Interface mutations in a nanobody designed against holo-[acyl-carrier-protein] synthase

The surface covered by the nanobody on holo-[acyl-carrier-protein] synthase from Synergistales comprised one face of a helix, the loop after it and the neighbouring strands. It offered nonpolar side chains, accessible backbone and a rim of polar and charged residues. All structures and effects on binding described here were computed rather than measured, and may be mistaken.

Target sequence: MIKGTGVDLCSIPRMKLHIRSEKFLKRVFSEEEISFALSKACPEQHFAGYYAAREALAKALTLGLWDMGLKNAWVVHGKMGEPQFSFNDILIKILAERGISKAWLSISHERDMAIAFVILEA

Starting nanobody sequence: EVQLVESGGGLVQPGGSLRLSCAASGFTLRSVYGIGWVRRAPGKGEELVAYIIISSSITWYADSVKGRFTISADISKNTAYLQMNSLRVEDTAVYYCARLKGWENGGISIDYWGQGTLVTVSS

Residues were numbered sequentially along each chain, without an antibody scheme. In the starting binder's CDR2, Ile58 lay against target Asp89 and Lys93, while Trp60 covered target Ala96, Gly99, Ile100 and Ser101. In CDR3, Trp103 nestled among target Phe87, Ile92, Leu95, Ser101 and Lys102, Asn105 hydrogen-bonded to target Gln84, and Gly106 shared a backbone hydrogen bond with target Ala103. Framework Asp63 formed a salt bridge with target Lys3. All mutations were in the binder, and each variant was built on and compared with the best design so far, initially this one.

Trp103→Ile with Asn105→Glu gave a large predicted loss. The variant could not be placed reliably on the target, leaving its contacts unknown. Isoleucine probably covered less of the nonpolar patch than the indole had, and the longer, charged glutamate may have disturbed the hydrogen bonding to target Gln84.

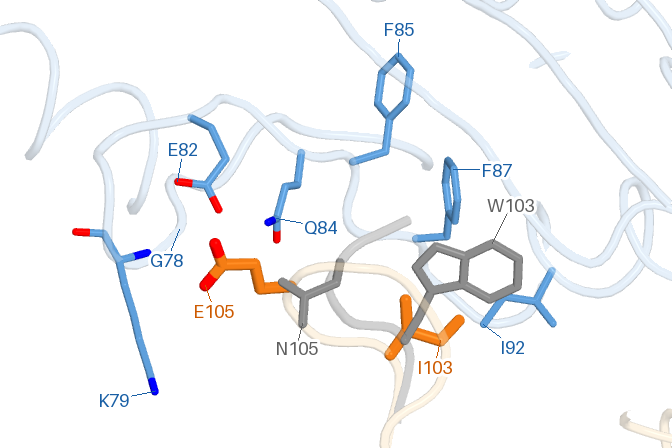
Trp103→Ile and Asn105→Glu, overlaid on the earlier pose, with old side chains in gray, new ones in orange and target residues, including Gln84, Phe87 and Ile92, in blue. These views use one predicted model apiece and draw its polar contacts as dashes; only those that persist from model to model count as bonds in the text.

Tyr33→Thr with Gly106→Leu was predicted to diminish binding sharply, and no dependable model of the complex emerged. Binder Tyr33, in CDR1, had only grazed target Asp89 and Ile92. A branched side chain at binder position 106 might have hindered the backbone pairing with target Ala103, although the two effects could not be separated.

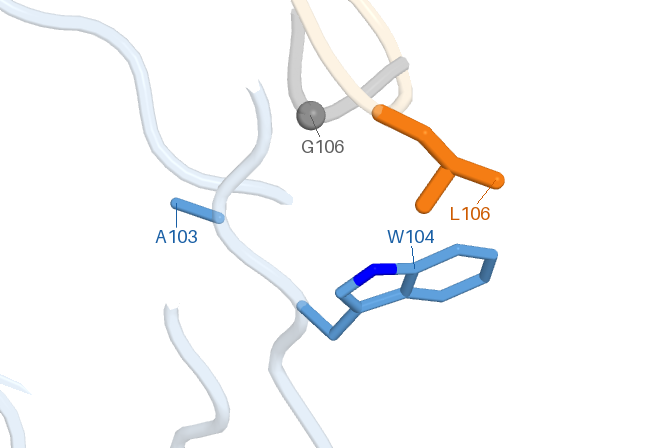
Gly106→Leu beside target Ala103 and Trp104.

A large predicted loss also followed Ile58→Thr with Leu100→Ile. Binder Leu100, in CDR3, had made no persistent contact, whereas Ile58 had rested on the target helix. The variant's placement was uncertain, but a smaller, polar threonine would plausibly fit less well against the aliphatic part of target Lys93.

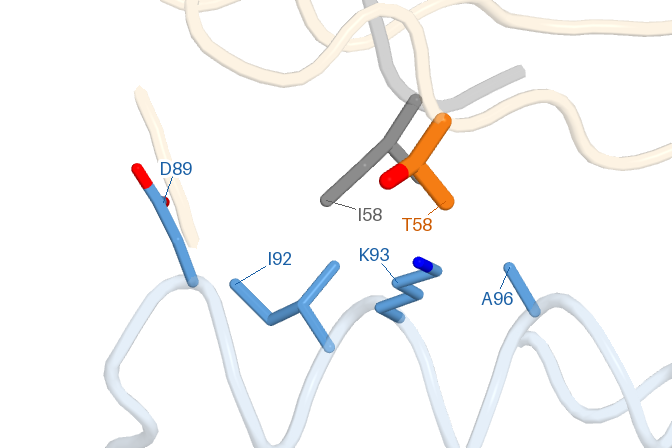
Ile58→Thr with target Asp89, Ile92, Lys93 and Ala96.

Combining Ile58→Tyr, Trp103→Thr and Gly106→Met was predicted to diminish binding greatly. These mutations altered the residues meeting the target's helix, nonpolar patch and strand all at once, and no credible bound arrangement remained. Exchanging the broad indole for threonine was a likely contributor.

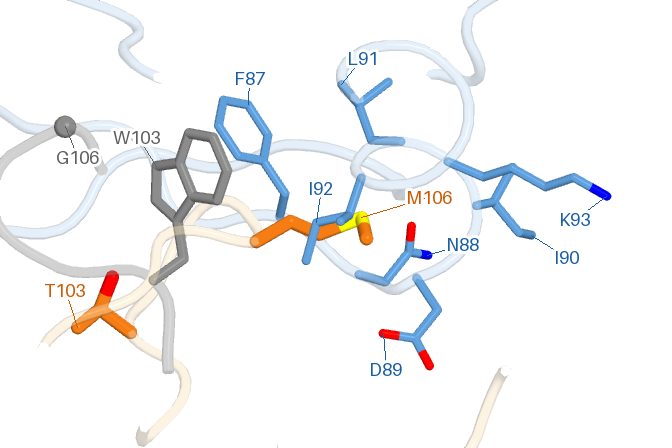
Gly106→Met and Trp103→Thr, superimposed on the earlier pose, with target residues including Phe87, Asp89, Ile92 and Lys93.

The variant carrying Trp103→Phe, Asn105→Leu and Gly106→Asp showed a large predicted loss, with its position on the target unresolved. Keeping an aromatic ring at binder position 103 was therefore insufficient in this combination. Leucine lacked an amide to offer target Gln84, and aspartate may have brought an unfavorable charge close to the paired backbones.

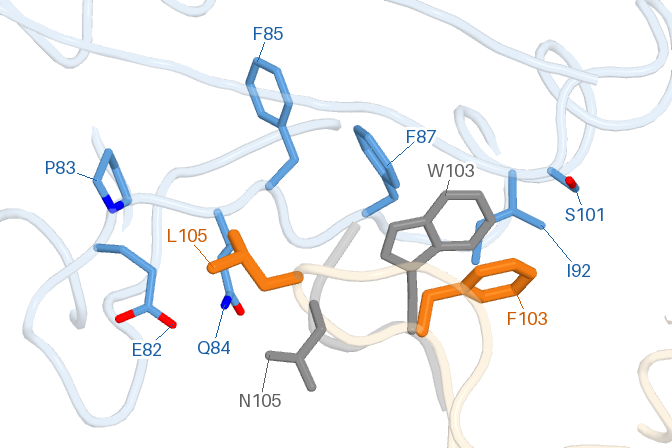
Trp103→Phe and Asn105→Leu, laid over the earlier pose, with target Gln84, Phe85, Phe87, Ile92 and Ser101.

Tyr33→Leu, Ile58→Tyr and Glu104→Val together produced a steep predicted loss. Binder Tyr33 and CDR3 residue Glu104 had been peripheral, the latter just brushing target Gln84. A poor fit of the bulky new tyrosine against the target helix was thus a reasonable suspicion, though there was no trustworthy complex to check it against.

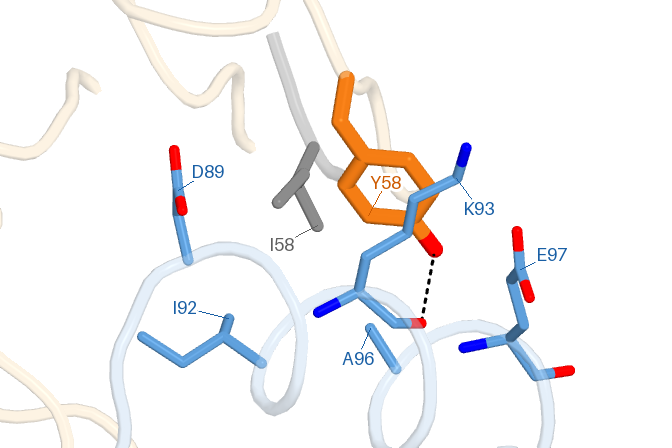
Ile58→Tyr near target Asp89, Ile92, Lys93, Ala96 and Glu97.

Ile53→Leu, Ser55→Asn and Gly107→Tyr were jointly predicted to diminish binding. The original residues had made only glancing contacts: Ile53 and Ser55, in CDR2, with target Ile92 and Asp89, respectively, and Gly107, in CDR3, with target Ser101 and Lys102. These explained little, and the new geometry was uncertain, but CDR3 may have needed glycine's flexibility.

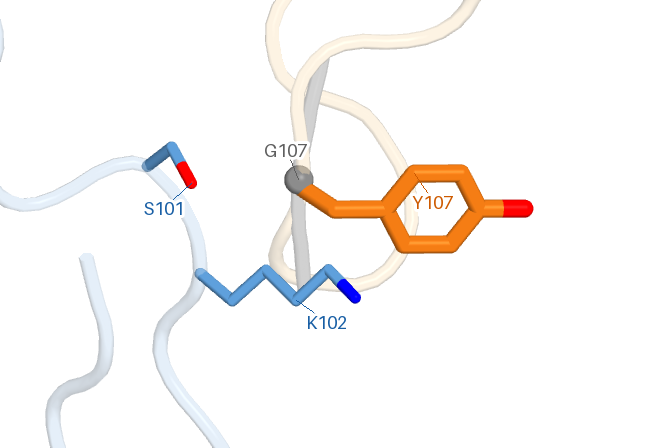
Gly107→Tyr next to target Ser101 and Lys102.

Pairing Tyr33→Phe with Gly107→Gln led to a predicted loss, again without a reliable placement. The first mutation removed a hydroxyl near target Asp89, and the second added a side chain where the binder passed target Ser101 and Lys102. Either could have been responsible.

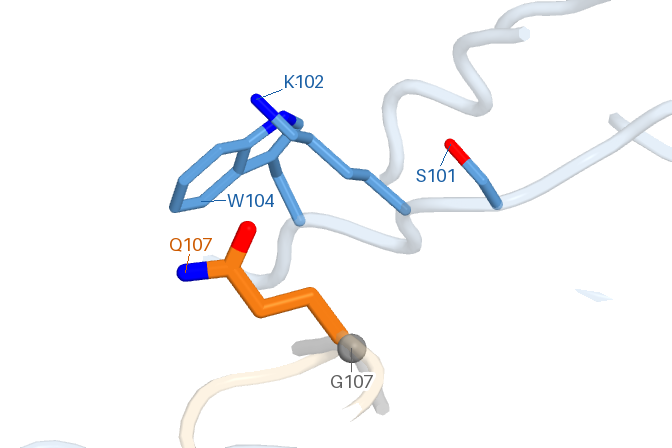
Gly107→Gln with target Ser101, Lys102 and Trp104.

For Ser55→Gly with Ile58→Tyr, the predicted loss was large. The complex could not be modelled with confidence. Glycine may have loosened CDR2, but the recurrence of tyrosine at binder position 58 in poorly faring variants suggested that a compact aliphatic group better suited the helix around target Asp89 and Lys93.

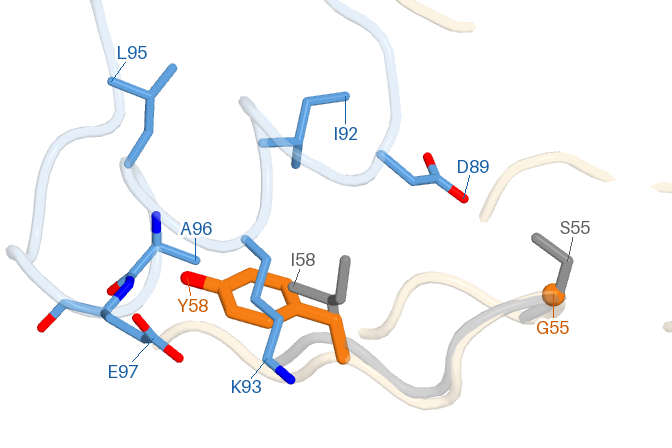
Ile58→Tyr and Ser55→Gly, overlaid on the earlier pose, with target residues including Asp89, Ile92, Lys93 and Ala96.

Ser55→Lys with Gly106→Gln was predicted to boost binding, and this variant became the best design so far. Binder Gln106 kept the backbone hydrogen bond to target Ala103 and added packing against target Trp104, while binder Lys55 found no lasting partner. The new packing was the likelier source of the gain. Glutamine's unbranched chain and neutral, polar tip may have suited a partly exposed aromatic surface better than leucine, methionine or aspartate, although each of those had been accompanied by other mutations.

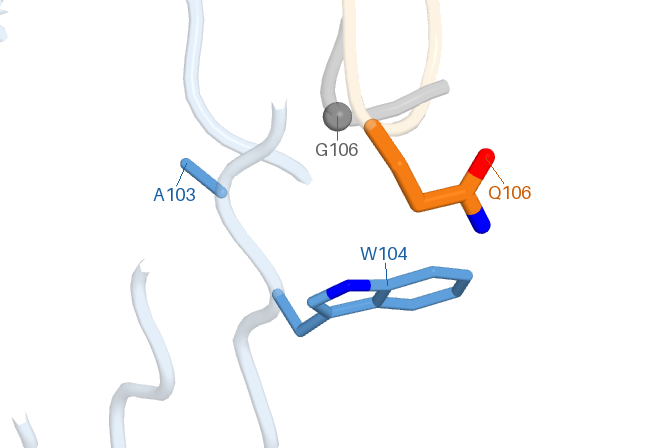
Gly106→Gln beside target Ala103 and Trp104.

Ser31→Asn with Thr59→Ile brought a further predicted gain, and both were carried forward. Binder position 31, in CDR1, had no stable contact before or after, and position 59, in CDR2, only skimmed target Ala96 in either form. The contacts did not explain the improvement.

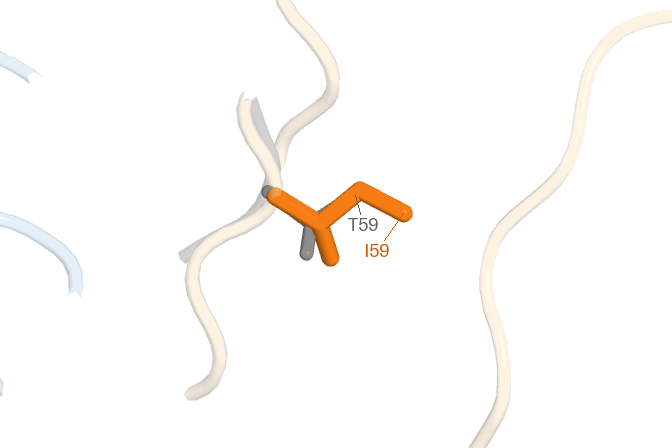
Thr59→Ile in the binder, with no target residue near enough to be drawn.

Ile59→Leu, Asn105→His and Gln106→Trp caused a large predicted loss. Binder Leu59 remained marginal to target Ala96. His105 still lay against target Gln84, but a backbone hydrogen bond replaced the side-chain one. Binder Trp106 retained the contacts with target Ala103 and Trp104 and also reached target Lys102. Broader contact was thus no guarantee of improvement, perhaps because the bulkier rings strained CDR3 or the altered hydrogen bond was less favorable.

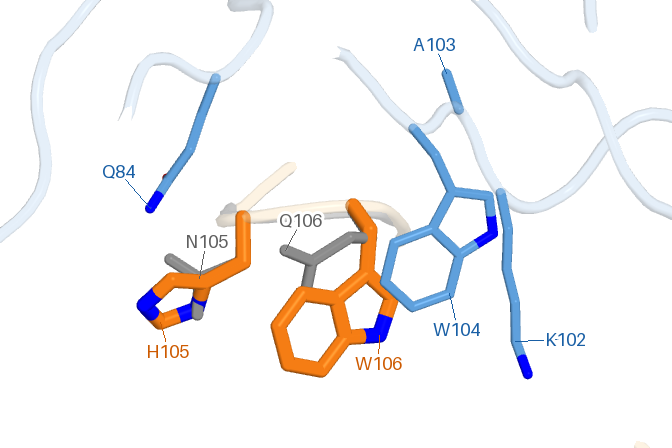
Gln106→Trp and Asn105→His with target Gln84, Lys102, Ala103 and Trp104.

Tyr51→Trp with Ile58→Val was predicted to diminish binding. In CDR2, Trp51 pressed against target Ile92 and Ala96, which tyrosine had scarcely reached. However, binder Ile58 had by then spanned target Asp89, Ile92 and Lys93, and valine retained only Lys93. Binder Ser56 also lost its hydrogen bond and packing with target Asp89, and binder Trp103 lost contact with target Ala103. The larger ring apparently could not offset the reduced hold on the start of the helix.

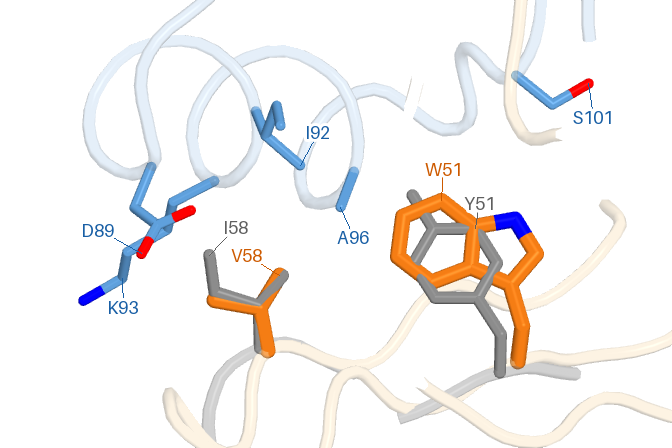
Ile58→Val and Tyr51→Trp with target Asp89, Ile92, Lys93, Ala96 and Ser101.

Tyr33→Gly, Lys55→Ser and Leu100→Gly yielded a predicted gain, making this the best design so far. None of the new residues consistently touched the target, and the hydrogen bonds that binder Tyr33 and Ser56 had made to target Asp89 in the preceding best design disappeared. Elsewhere, binder Trp60 and framework Lys66 gained hydrogen bonds to the backbone of target Ile100 and Glu97, respectively, and binder Trp103 exchanged contact with target Ala103 for Ile100. Removing bulk may have let the nanobody settle toward the end of the helix and the following loop. The return to serine also suggested that Lys55 had been dispensable.

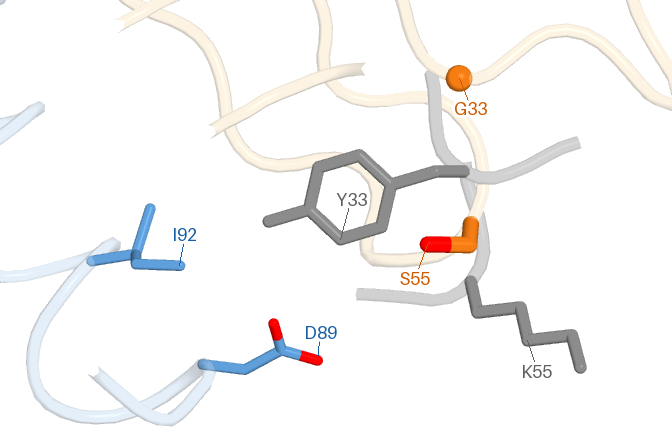
Tyr33→Gly and Lys55→Ser with target Asp89 and Ile92.

Asn105→Asp with Gly107→Ala was predicted to diminish binding severely, leaving no well-defined complex. In the best design so far, binder Asn105 had only lightly touched target Val76, Gln84, Phe85 and Phe87, as had Gly107 with target Ser101 and Lys102. Such faint contacts hardly accounted for the loss. A charge near nonpolar residues, or reduced backbone freedom at position 107, might have done so.

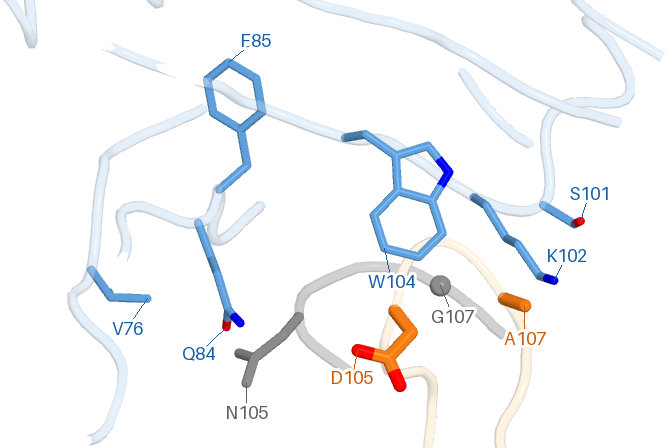
Asn105→Asp and Gly107→Ala, superimposed on the earlier pose, with target Val76, Gln84, Phe85, Ser101, Lys102 and Trp104.

The best design overall carried Ser31→Asn, Tyr33→Gly, Thr59→Ile, Leu100→Gly and Gly106→Gln. It showed a large predicted gain over the start, and its interface was modelled with confidence.

Final nanobody sequence: EVQLVESGGGLVQPGGSLRLSCAASGFTLRNVGGIGWVRRAPGKGEELVAYIIISSSIIWYADSVKGRFTISADISKNTAYLQMNSLRVEDTAVYYCARGKGWENQGISIDYWGQGTLVTVSS

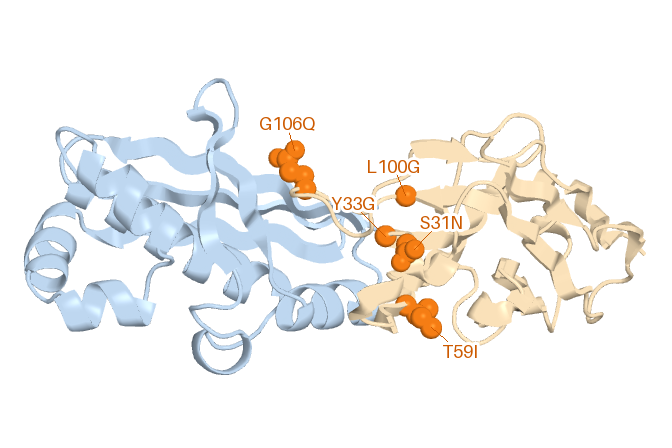
The whole final complex, with the target in pale blue, the binder in pale orange and side chains differing from the start as orange spheres.

The predictions favored a binder that combined nonpolar packing with hydrogen bonds to the target's backbone. The packing came from aliphatic Ile58 on the target helix, Trp60 over the following loop and Trp103 in the patch around target Phe87, Ile92 and Leu95. Binder Gln106 and Ile108 paired with the backbone of target Ala103 and Ser101, respectively, and the long, neutral glutamine also lay against target Gln84 and Trp104. Binder Trp60 hydrogen-bonded to the backbone of target Gly99 and Ile100, while framework Asp63 and Lys66 engaged target Lys3 and the Glu97 backbone. The predictions also favored glycines at binder positions 33 and 100, introduced together. They disfavored every variant that replaced binder Ile58, Trp103, Asn105 or Gly107, or put a hydrophobic or acidic residue at position 106. Because mutations were always combined, these preferences remained inferences for any single position.